Researcher: The target is L-threonylcarbamoyladenylate synthase from Cyanophyceae, or possibly one domain of it: MLVGFPSLILAARAGNVVSFPTDTVPALAVQPEYGAKIYHCKQRPPDKPLILMAADLQAFTPWIAPGLTIPWEILAKQYWPGALTMVLPANARVTTGINPQKTGTIGLRIPHHPSTLSVLQQTGVLATTSANYSGELPLMTAAEINETFPDVYVLNGVYHGSGQPSTVIIWQDKNWRILRQGSGRFNPGDVL

The starting design is an 85-residue minibinder: HFSRSEEEEIFNDGYNVIFGAYVSDSDPRISEIERALRRVLKKHGVSKRIENRLVELLLDAYREGEFNPRDRERLRREFIRILRQ

In silico complex, binder last:
Amino acid sequence: MLVGFPSLILAARAGNVVSFPTDTVPALAVQPEYGAKIYHCKQRPPDKPLILMAADLQAFTPWIAPGLTIPWEILAKQYWPGALTMVLPANARVTTGINPQKTGTIGLRIPHHPSTLSVLQQTGVLATTSANYSGELPLMTAAEINETFPDVYVLNGVYHGSGQPSTVIIWQDKNWRILRQGSGRFNPGDVL
Amino acid sequence: HFSRSEEEEIFNDGYNVIFGAYVSDSDPRISEIERALRRVLKKHGVSKRIENRLVELLLDAYREGEFNPRDRERLRREFIRILRQ
């Protein structure tokens, strides 16, 4: 269903699956406690973990393992909003509804997209994935997403993302490592 | 042929390829993952004789979604066993 901004926020707050653009690829999104709705929608095997998106760093704190000595906030302030997904040790709050394989990790991102940041400011943290059936290329327009996912509330408008994935980094052995290079630039020398 | 620390490093680098694909916001093609795996194994000097077996092992784990800590440990043991052949 193609909807405007206020209806999208209301739908997300009601626990429905929504879709919106990002600076990379469009997302499917839902409140983290309703992550199962995304897996059902995507027909997703194997069940890949969802990435959390938010408008600000502090929204992520309850989802990250307690007692981290990693200065991840300094890195986040340098690269977010942006096309960078940061994989951190997960808090126990990360359930199988977000991470079915229980990897012990959680992917986090503040996307660089003004409309989507405005949504996230009002919804809070959302669990997200690319807008496509599993194994297929991401859909890049609101019309394509609406046709493919008729039960998803899709933000109407023209989408301008890069079409490339975000860059994925992980904290391993007290260092940041690039797991996958996407459109976001990451310089390992920025972190000690 | 490889030290223990080298075996662990080779495994970690190979595992990071498939784990990066698994946690990414969009799926890479299988051929992209395979190419990255071969690049990593060649960089570490893994012989052609066992390269294909290690790539197949890691791709099978990726396809089956075998990424919990128990699966990772099982995969690590099998990977290192093949490296030592």
């Amino acid at each position: 269903m193609l909807v405007g901004f206020p209806s999208l926020i209301l739908a997300a707050r009601a626990g429905n699956v929504v879709s919106f653009p990002t600076d990379t690829v469009p997302a499917l999104a839902v409140q983290p406690e309703y992550g199962a709705k995304i897996y059902h929608c995507k027909q997703r095997p194997p069940d890949k973990p969802l990435i959390l998106m938010a408008a600000d760093l502090q929204a992520f704190t309850p989802w990250i393992a307690p007692g981290l000595t990693i200065p991840w906030e300094i890195l986040a302030k340098q690269y977010w909003p942006g096309a960078l997904t940061m994989v951190l040790p997960a808090n126990a709050r990360v359930t199988t509804g977000i991470n079915p394989q229980k990897t012990g990790t959680i992917g986090l991102r503040i996307p660089h997209h003004p409309s989507t940041l405005s949504v996230l400011q009002q919804t809070g943290v959302l669990a997200t994935t690319s807008a496509n059936y599993s194994g297929e290329l991401p859909l890049m327009t609101a019309a394509e997403i609406n046709e493919t996912f008729p039960d998803v509330y899709v933000l109407n408008g023209v989408y301008h993302g890069s079409g490339q994935p975000s860059t994925v980094i992980i904290w391993q052995d007290k260092n940041w490592r690039i797991l996958r290079q996407g459109s976001g630039r990451f310089n390992p020398g920025d972190v000690l | 042929h490889f030290s223990r620390s080298e075996e662990e490093e080779i495994f970690n680098d190979g595992y990071n390829v498939i784990f990066g694909a698994y946690v990414s916001d969009s799926d890479p093609r299988i051929s992209e993952i395979e190419r990255a795996l071969r690049r990593v194994l060649k960089k570490h000097g893994v012989s052609k004789r066992i390269e294909n077996r290690l790539v197949e092992l890691l791709l099978d784990a990726y396809r089956e979604g075998e990424f919990n800590p128990r699966d990772r440990e099982r995969l690590r043991r099998e990977f290192i066993r093949i490296l030592r052949q």

Where does it sit on the target?

Modeller: The structures and outcomes here are all computed, with binding judged from predicted interfaces and never measured. The binder's first helix lies across target strands and loops, with its Phe19 near the target's Thr105 and Leu179, and its Tyr22 against the loop around Pro49. In the following binder loop, Asp25 forms a salt bridge with target Arg109 and hydrogen bonds with Ser130 and Ser166, while Asp27 pairs with Lys48. Each candidate is compared with the parent, meaning the best design so far.

Researcher: Is Leu58Gly in the binder harmful or helpful?

Modeller: Neither, by the prediction, so the parent stays. Position 58 is in the third helix and has no steady target contact with either residue. Glycine generally destabilises helices, so this result need not mean the fold is unaffected.

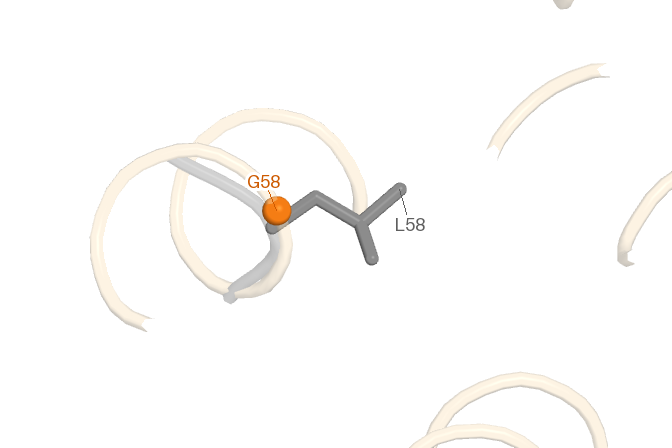
Close-up of Leu58Gly, with the old side chain gray and the new residue orange; target residues, blue in these views, are too distant to be drawn. Each close-up shows one of several predicted models, with close polar atoms joined by dashes; the text goes by what most predictions agree on, which may be fewer bonds.

Researcher: Summarise the binding consequence of Asn68Leu.

Modeller: Predicted binding is essentially unaltered, and the change is dropped. Asn68, in a binder loop, only grazes the target's Gln101 and Lys102, whereas leucine rests against Gln101. Elsewhere, binder Ser26 gains a hydrogen bond to target Arg180, but Phe19 loses touch with target Leu179, among other shifts. The contacts rearrange with no evident net benefit.

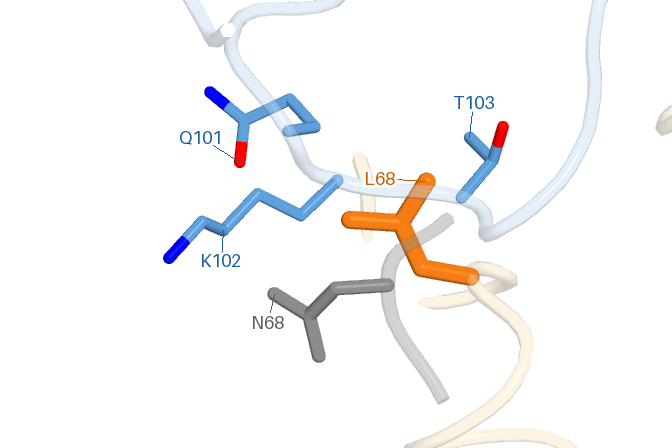
Close-up of Asn68Leu with target Gln101, Lys102 and Thr103.

Researcher: What does Tyr22Gln do to affinity?

Modeller: It lowers the predicted affinity, so tyrosine stays. Tyr22 lies against the target's Asp47, Lys48, Pro49 and Gln101 and hydrogen-bonds to the Asp47 backbone. Glutamine loses Asp47 but keeps the others and forms a hydrogen bond to Gln101. Binder Asp25 also loses its backbone-to-backbone bond with target Ser130. I infer that a slim, flexible amide covers this surface less well than a broad ring.

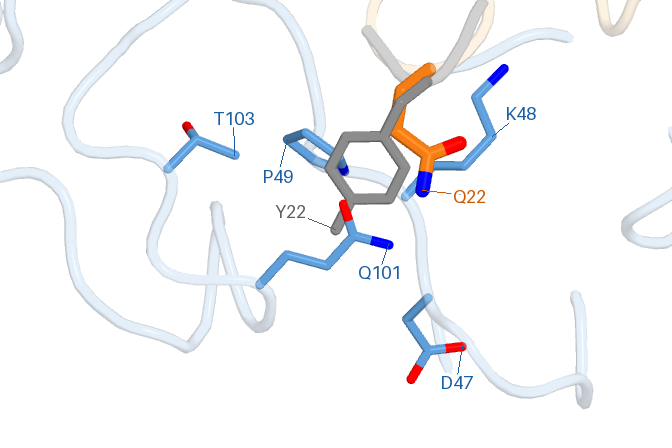
Close-up of Tyr22Gln with target Asp47, Lys48, Pro49, Gln101 and Thr103.

Researcher: Does Pro28Leu hurt or help?

Modeller: It hurts, in the model, and is set aside. Both residues lean on the target's Arg180, and binder Asp27 even gains contact with target Gly135, so the contacts don't explain the decline. Proline restricts the backbone, and may help shape the loop that carries Asp25 and Asp27.

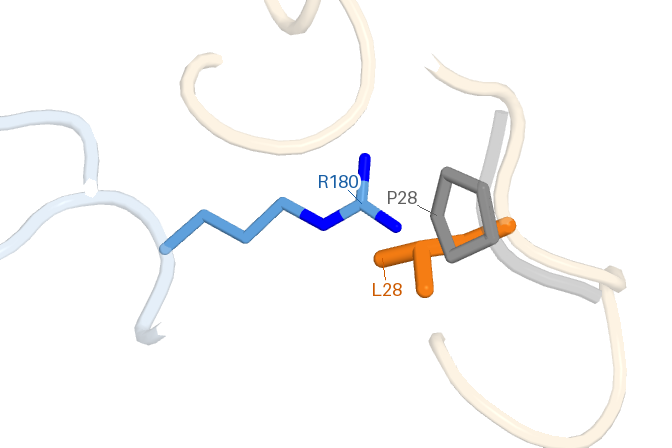
Close-up of Pro28Leu with target Arg180.

Researcher: How would you sum up Gly20Ser?

Modeller: Greatly reduced binding is predicted, so glycine stays. Gly20, in the first helix, just brushes the target's Leu179 and Arg180. Serine presses against Leu179 and hydrogen-bonds to its backbone, but the binder's next loop suffers. Ser24 no longer rests on Arg180, Ser26 loses its backbone bond to that arginine, and Asp25 loses its bond to the target's Ser166 backbone. Probably the helix passes so close that even a small side chain disturbs the fit.

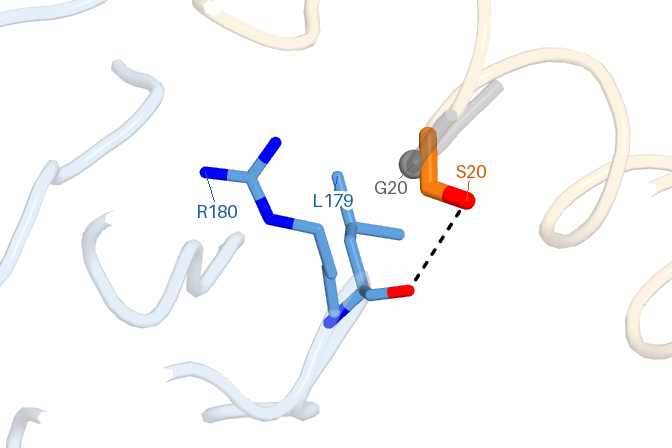
Close-up of Gly20Ser with target Leu179 and Arg180.

Researcher: What happens to affinity with Asn12Arg?

Modeller: Predicted affinity rises, and this candidate becomes the parent. Asn12, earlier in the first helix, has no steady target contact. The longer, positively charged arginine reaches the target's Asp173 and forms a salt bridge. It also comes near the like charge of target Arg177, but the attraction seems to outweigh that repulsion.

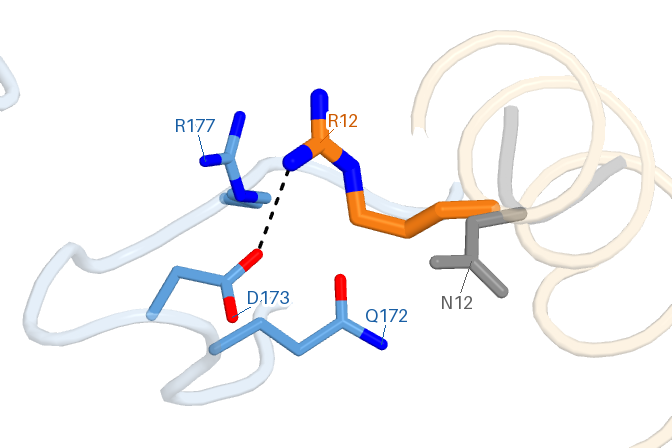
Close-up of Asn12Arg with target Gln172, Asp173 and Arg177.

Researcher: With Arg12 in place, is Asn68Ser harmful or helpful?

Modeller: Neither, the prediction suggests, and it is not kept. Asparagine skims the target's Gln101 and Lys102, and the smaller serine skims only Gln101. Binder Asp25 gains a hydrogen bond to target Thr24, and Ser26 meets target Pro138, without a clear benefit. Position 68 looks peripheral.

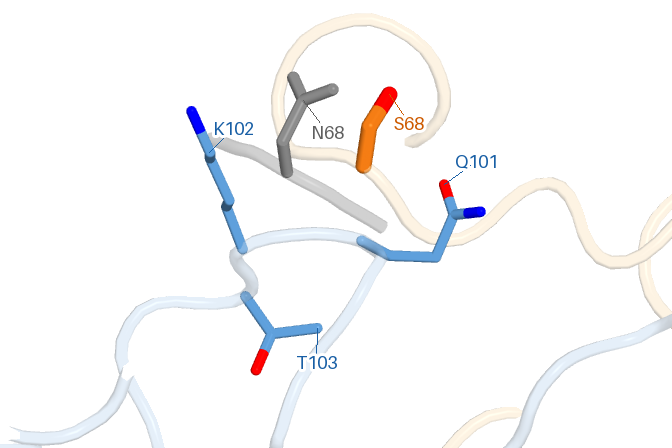
Close-up of Asn68Ser with target Gln101, Lys102 and Thr103.

Researcher: Summarise what Phe19Leu means for binding.

Modeller: Reduced binding, as modelled, so the parent keeps Phe19. Its ring lies against the target's Thr103, Thr105 and Leu179, while leucine holds only Leu179. Binder Tyr22 picks up Thr103, apparently without making up the loss. Leucine is hydrophobic too, so the likely shortfall is in size and shape.

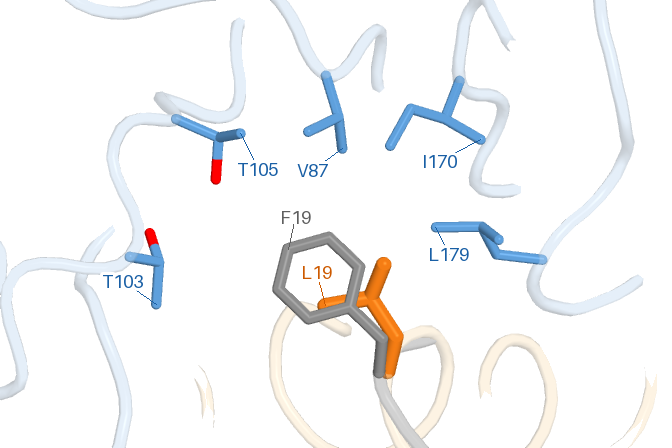
Close-up of Phe19Leu with target Val87, Thr103, Thr105, Ile170 and Leu179.

Researcher: What does Glu64Ala do to affinity?

Modeller: Nothing meaningful; predicted affinity holds steady and the parent stays. Neither residue at this third-helix position keeps contact with the target. The salt bridge between binder Glu32 and target Arg180 disappears in this candidate, which hints that the pairing is dispensable.

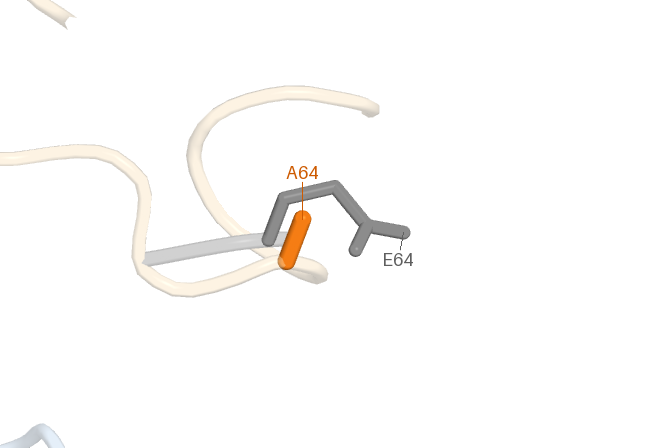
Close-up of Glu64Ala, with no target residue near enough to be drawn.

Researcher: Is Asn16Lys harmful or helpful?

Modeller: Very harmful, according to the prediction, so it is rejected. Asn16, in the first helix, hydrogen-bonds to the target's Gln172 and touches Leu179. Lysine keeps Leu179, loses the hydrogen bond and brings a positive charge near target Arg177. Unlike Arg12, it gains no salt bridge to offset the repulsion. The lost bond and the charge probably both contribute.

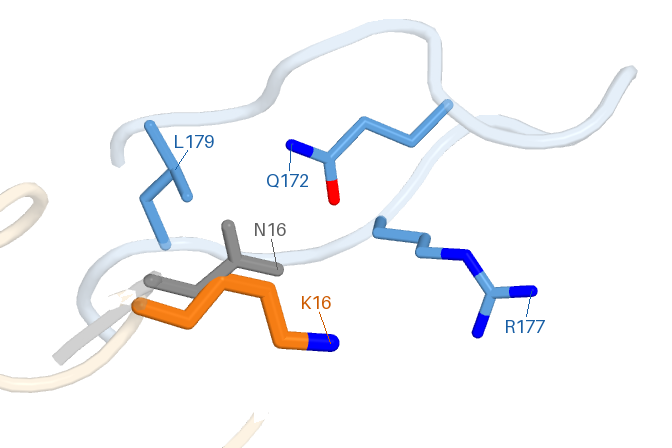
Close-up of Asn16Lys with target Gln172, Arg177 and Leu179.

Researcher: Give me the binding consequence of Phe67Trp.

Modeller: Weaker predicted binding, and phenylalanine stays. Phe67, in a binder loop, makes only glancing contact with the target's Gln101 and Thr103. Tryptophan settles against Gln101, so the contacts offer no clear explanation. The bulkier ring might fit poorly within the binder itself, but that is a guess.

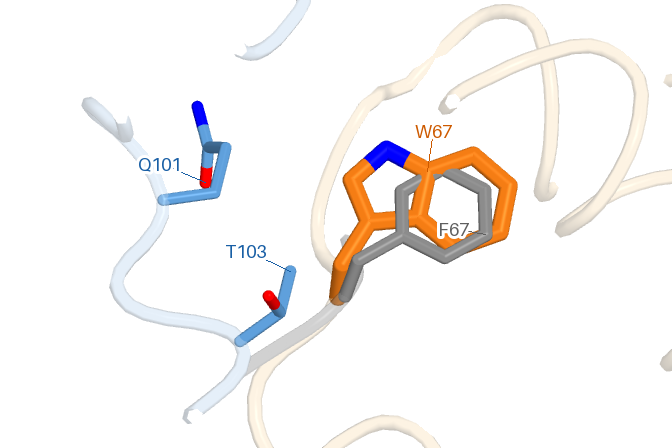
Close-up of Phe67Trp with target Gln101 and Thr103.

Researcher: How does Val23His affect affinity?

Modeller: Computed affinity hardly moves, so the change is not adopted. Val23, at the end of the first helix, touches the target's Pro49. Histidine keeps that contact, reaches Val87, Thr105 and Ile106, and hydrogen-bonds to Thr105. Among other shifts, binder Phe19 loses target Leu179 and Tyr22 loses its bond to the Asp47 backbone. There seems to be room for a larger residue, but its gains may come at its neighbours' expense.

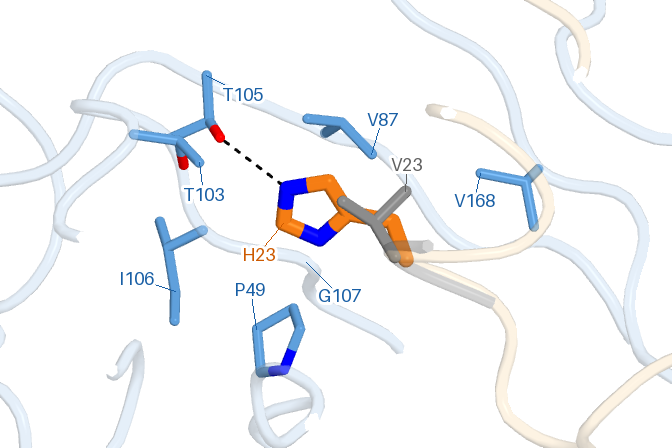
Close-up of Val23His with target Pro49, Val87, Thr103, Thr105, Ile106, Gly107 and Val168.

Researcher: Does Arg12His help or harm?

Modeller: It harms predicted binding, so Arg12 stays. Histidine hydrogen-bonds to the target's Gln172 and avoids the like-charge encounter with Arg177, but gives up the salt bridge to Asp173. Being shorter and mostly uncharged, it is presumably a poor substitute as a partner for that aspartate.

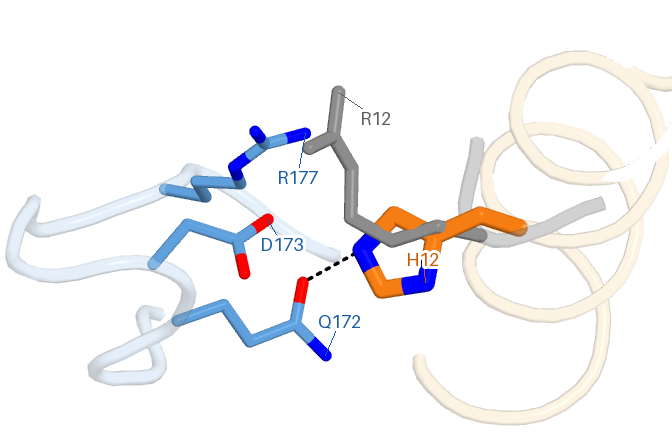
Close-up of Arg12His with target Gln172, Asp173 and Arg177.

Researcher: Summarise the effect of Tyr22Phe on binding.

Modeller: Enhanced binding is predicted, and this becomes the parent, with Arg12 retained. Removing the hydroxyl costs the hydrogen bond to the target's Asp47 backbone, along with the packing on Asp47. The ring still lies against Lys48, Pro49 and Gln101 and now meets Pro46, while binder Asn68 settles on target Lys102. Together with the glutamine result, this suggests that the aromatic surface is what counts. The hydroxyl's bond may not repay the cost of shedding water.

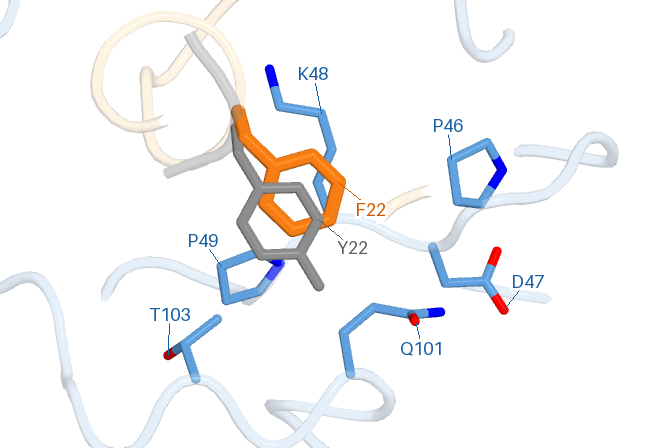
Close-up of Tyr22Phe with target Pro46, Asp47, Lys48, Pro49, Gln101 and Thr103.

Researcher: What does Asn68Ser do to affinity now that Phe22 is present?

Modeller: Nothing of note in the prediction, so asparagine stays. Either residue rests against the target's Lys102, and that contact seems not to need the amide.

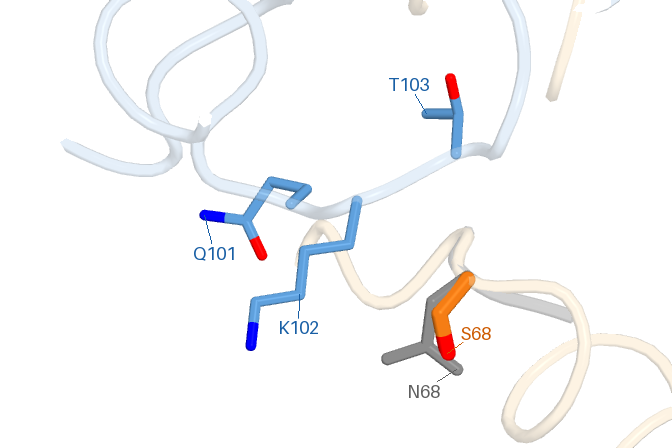
Close-up of Asn68Ser in the Phe22 parent, with target Gln101, Lys102 and Thr103.

Researcher: And is Arg12His harmful or helpful in this parent?

Modeller: Harmful again, as computed, and it is not kept. Both residues touch the target's Gln172 here, and histidine hydrogen-bonds to it, but only arginine pairs with Asp173. That supports the salt bridge as the source of arginine's advantage.

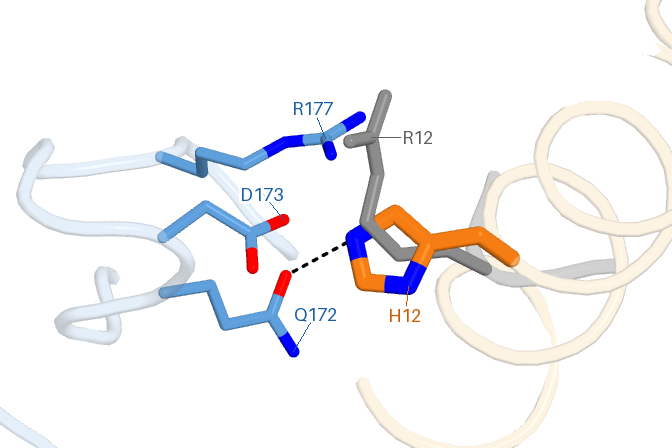
Close-up of Arg12His in the Phe22 parent, with target Gln172, Asp173 and Arg177.

Researcher: Which design comes out best overall?

Modeller: The one carrying Asn12Arg and Tyr22Phe. It is predicted to bind better than the starting design, and its interface is modelled with confidence.

Its sequence is: HFSRSEEEEIFRDGYNVIFGAFVSDSDPRISEIERALRRVLKKHGVSKRIENRLVELLLDAYREGEFNPRDRERLRREFIRILRQ

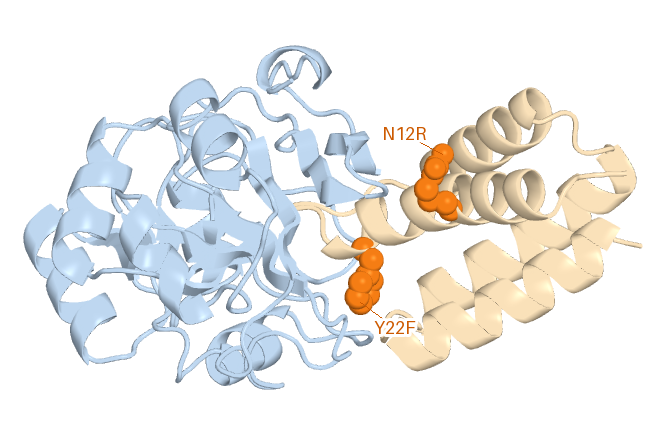
The whole final complex, with the target pale blue, the binder pale orange and the side chains changed by Asn12Arg and Tyr22Phe as orange spheres.

Researcher: So what does this target want from a binder?

Modeller: The predictions favor a closely fitted first helix. On it, they prefer arginine at 12 to reach target Asp173, and neutral asparagine at 16 to hydrogen-bond with Gln172. They favor phenylalanine at 19 across the target's Thr103, Thr105 and Leu179, glycine at 20 where space appears tight, and phenylalanine at 22 against Pro46, Lys48, Pro49 and Gln101.

In the following binder loop, Asp25 and Asp27 pair with target Arg109 and Lys48, and Ser24 and Ser26 bond to Arg180, although no candidate tests those residues directly. Proline is preferred over leucine at 28. Binder positions 23, 58, 64 and 68 tolerate the changes tried, without predicted gain.

The predictions argue against adding a side chain at 20, removing the ring at 19 or 22, enlarging the ring at 67, or placing a positive charge near target Arg177 without an acidic partner. A new contact is worth judging by what it displaces.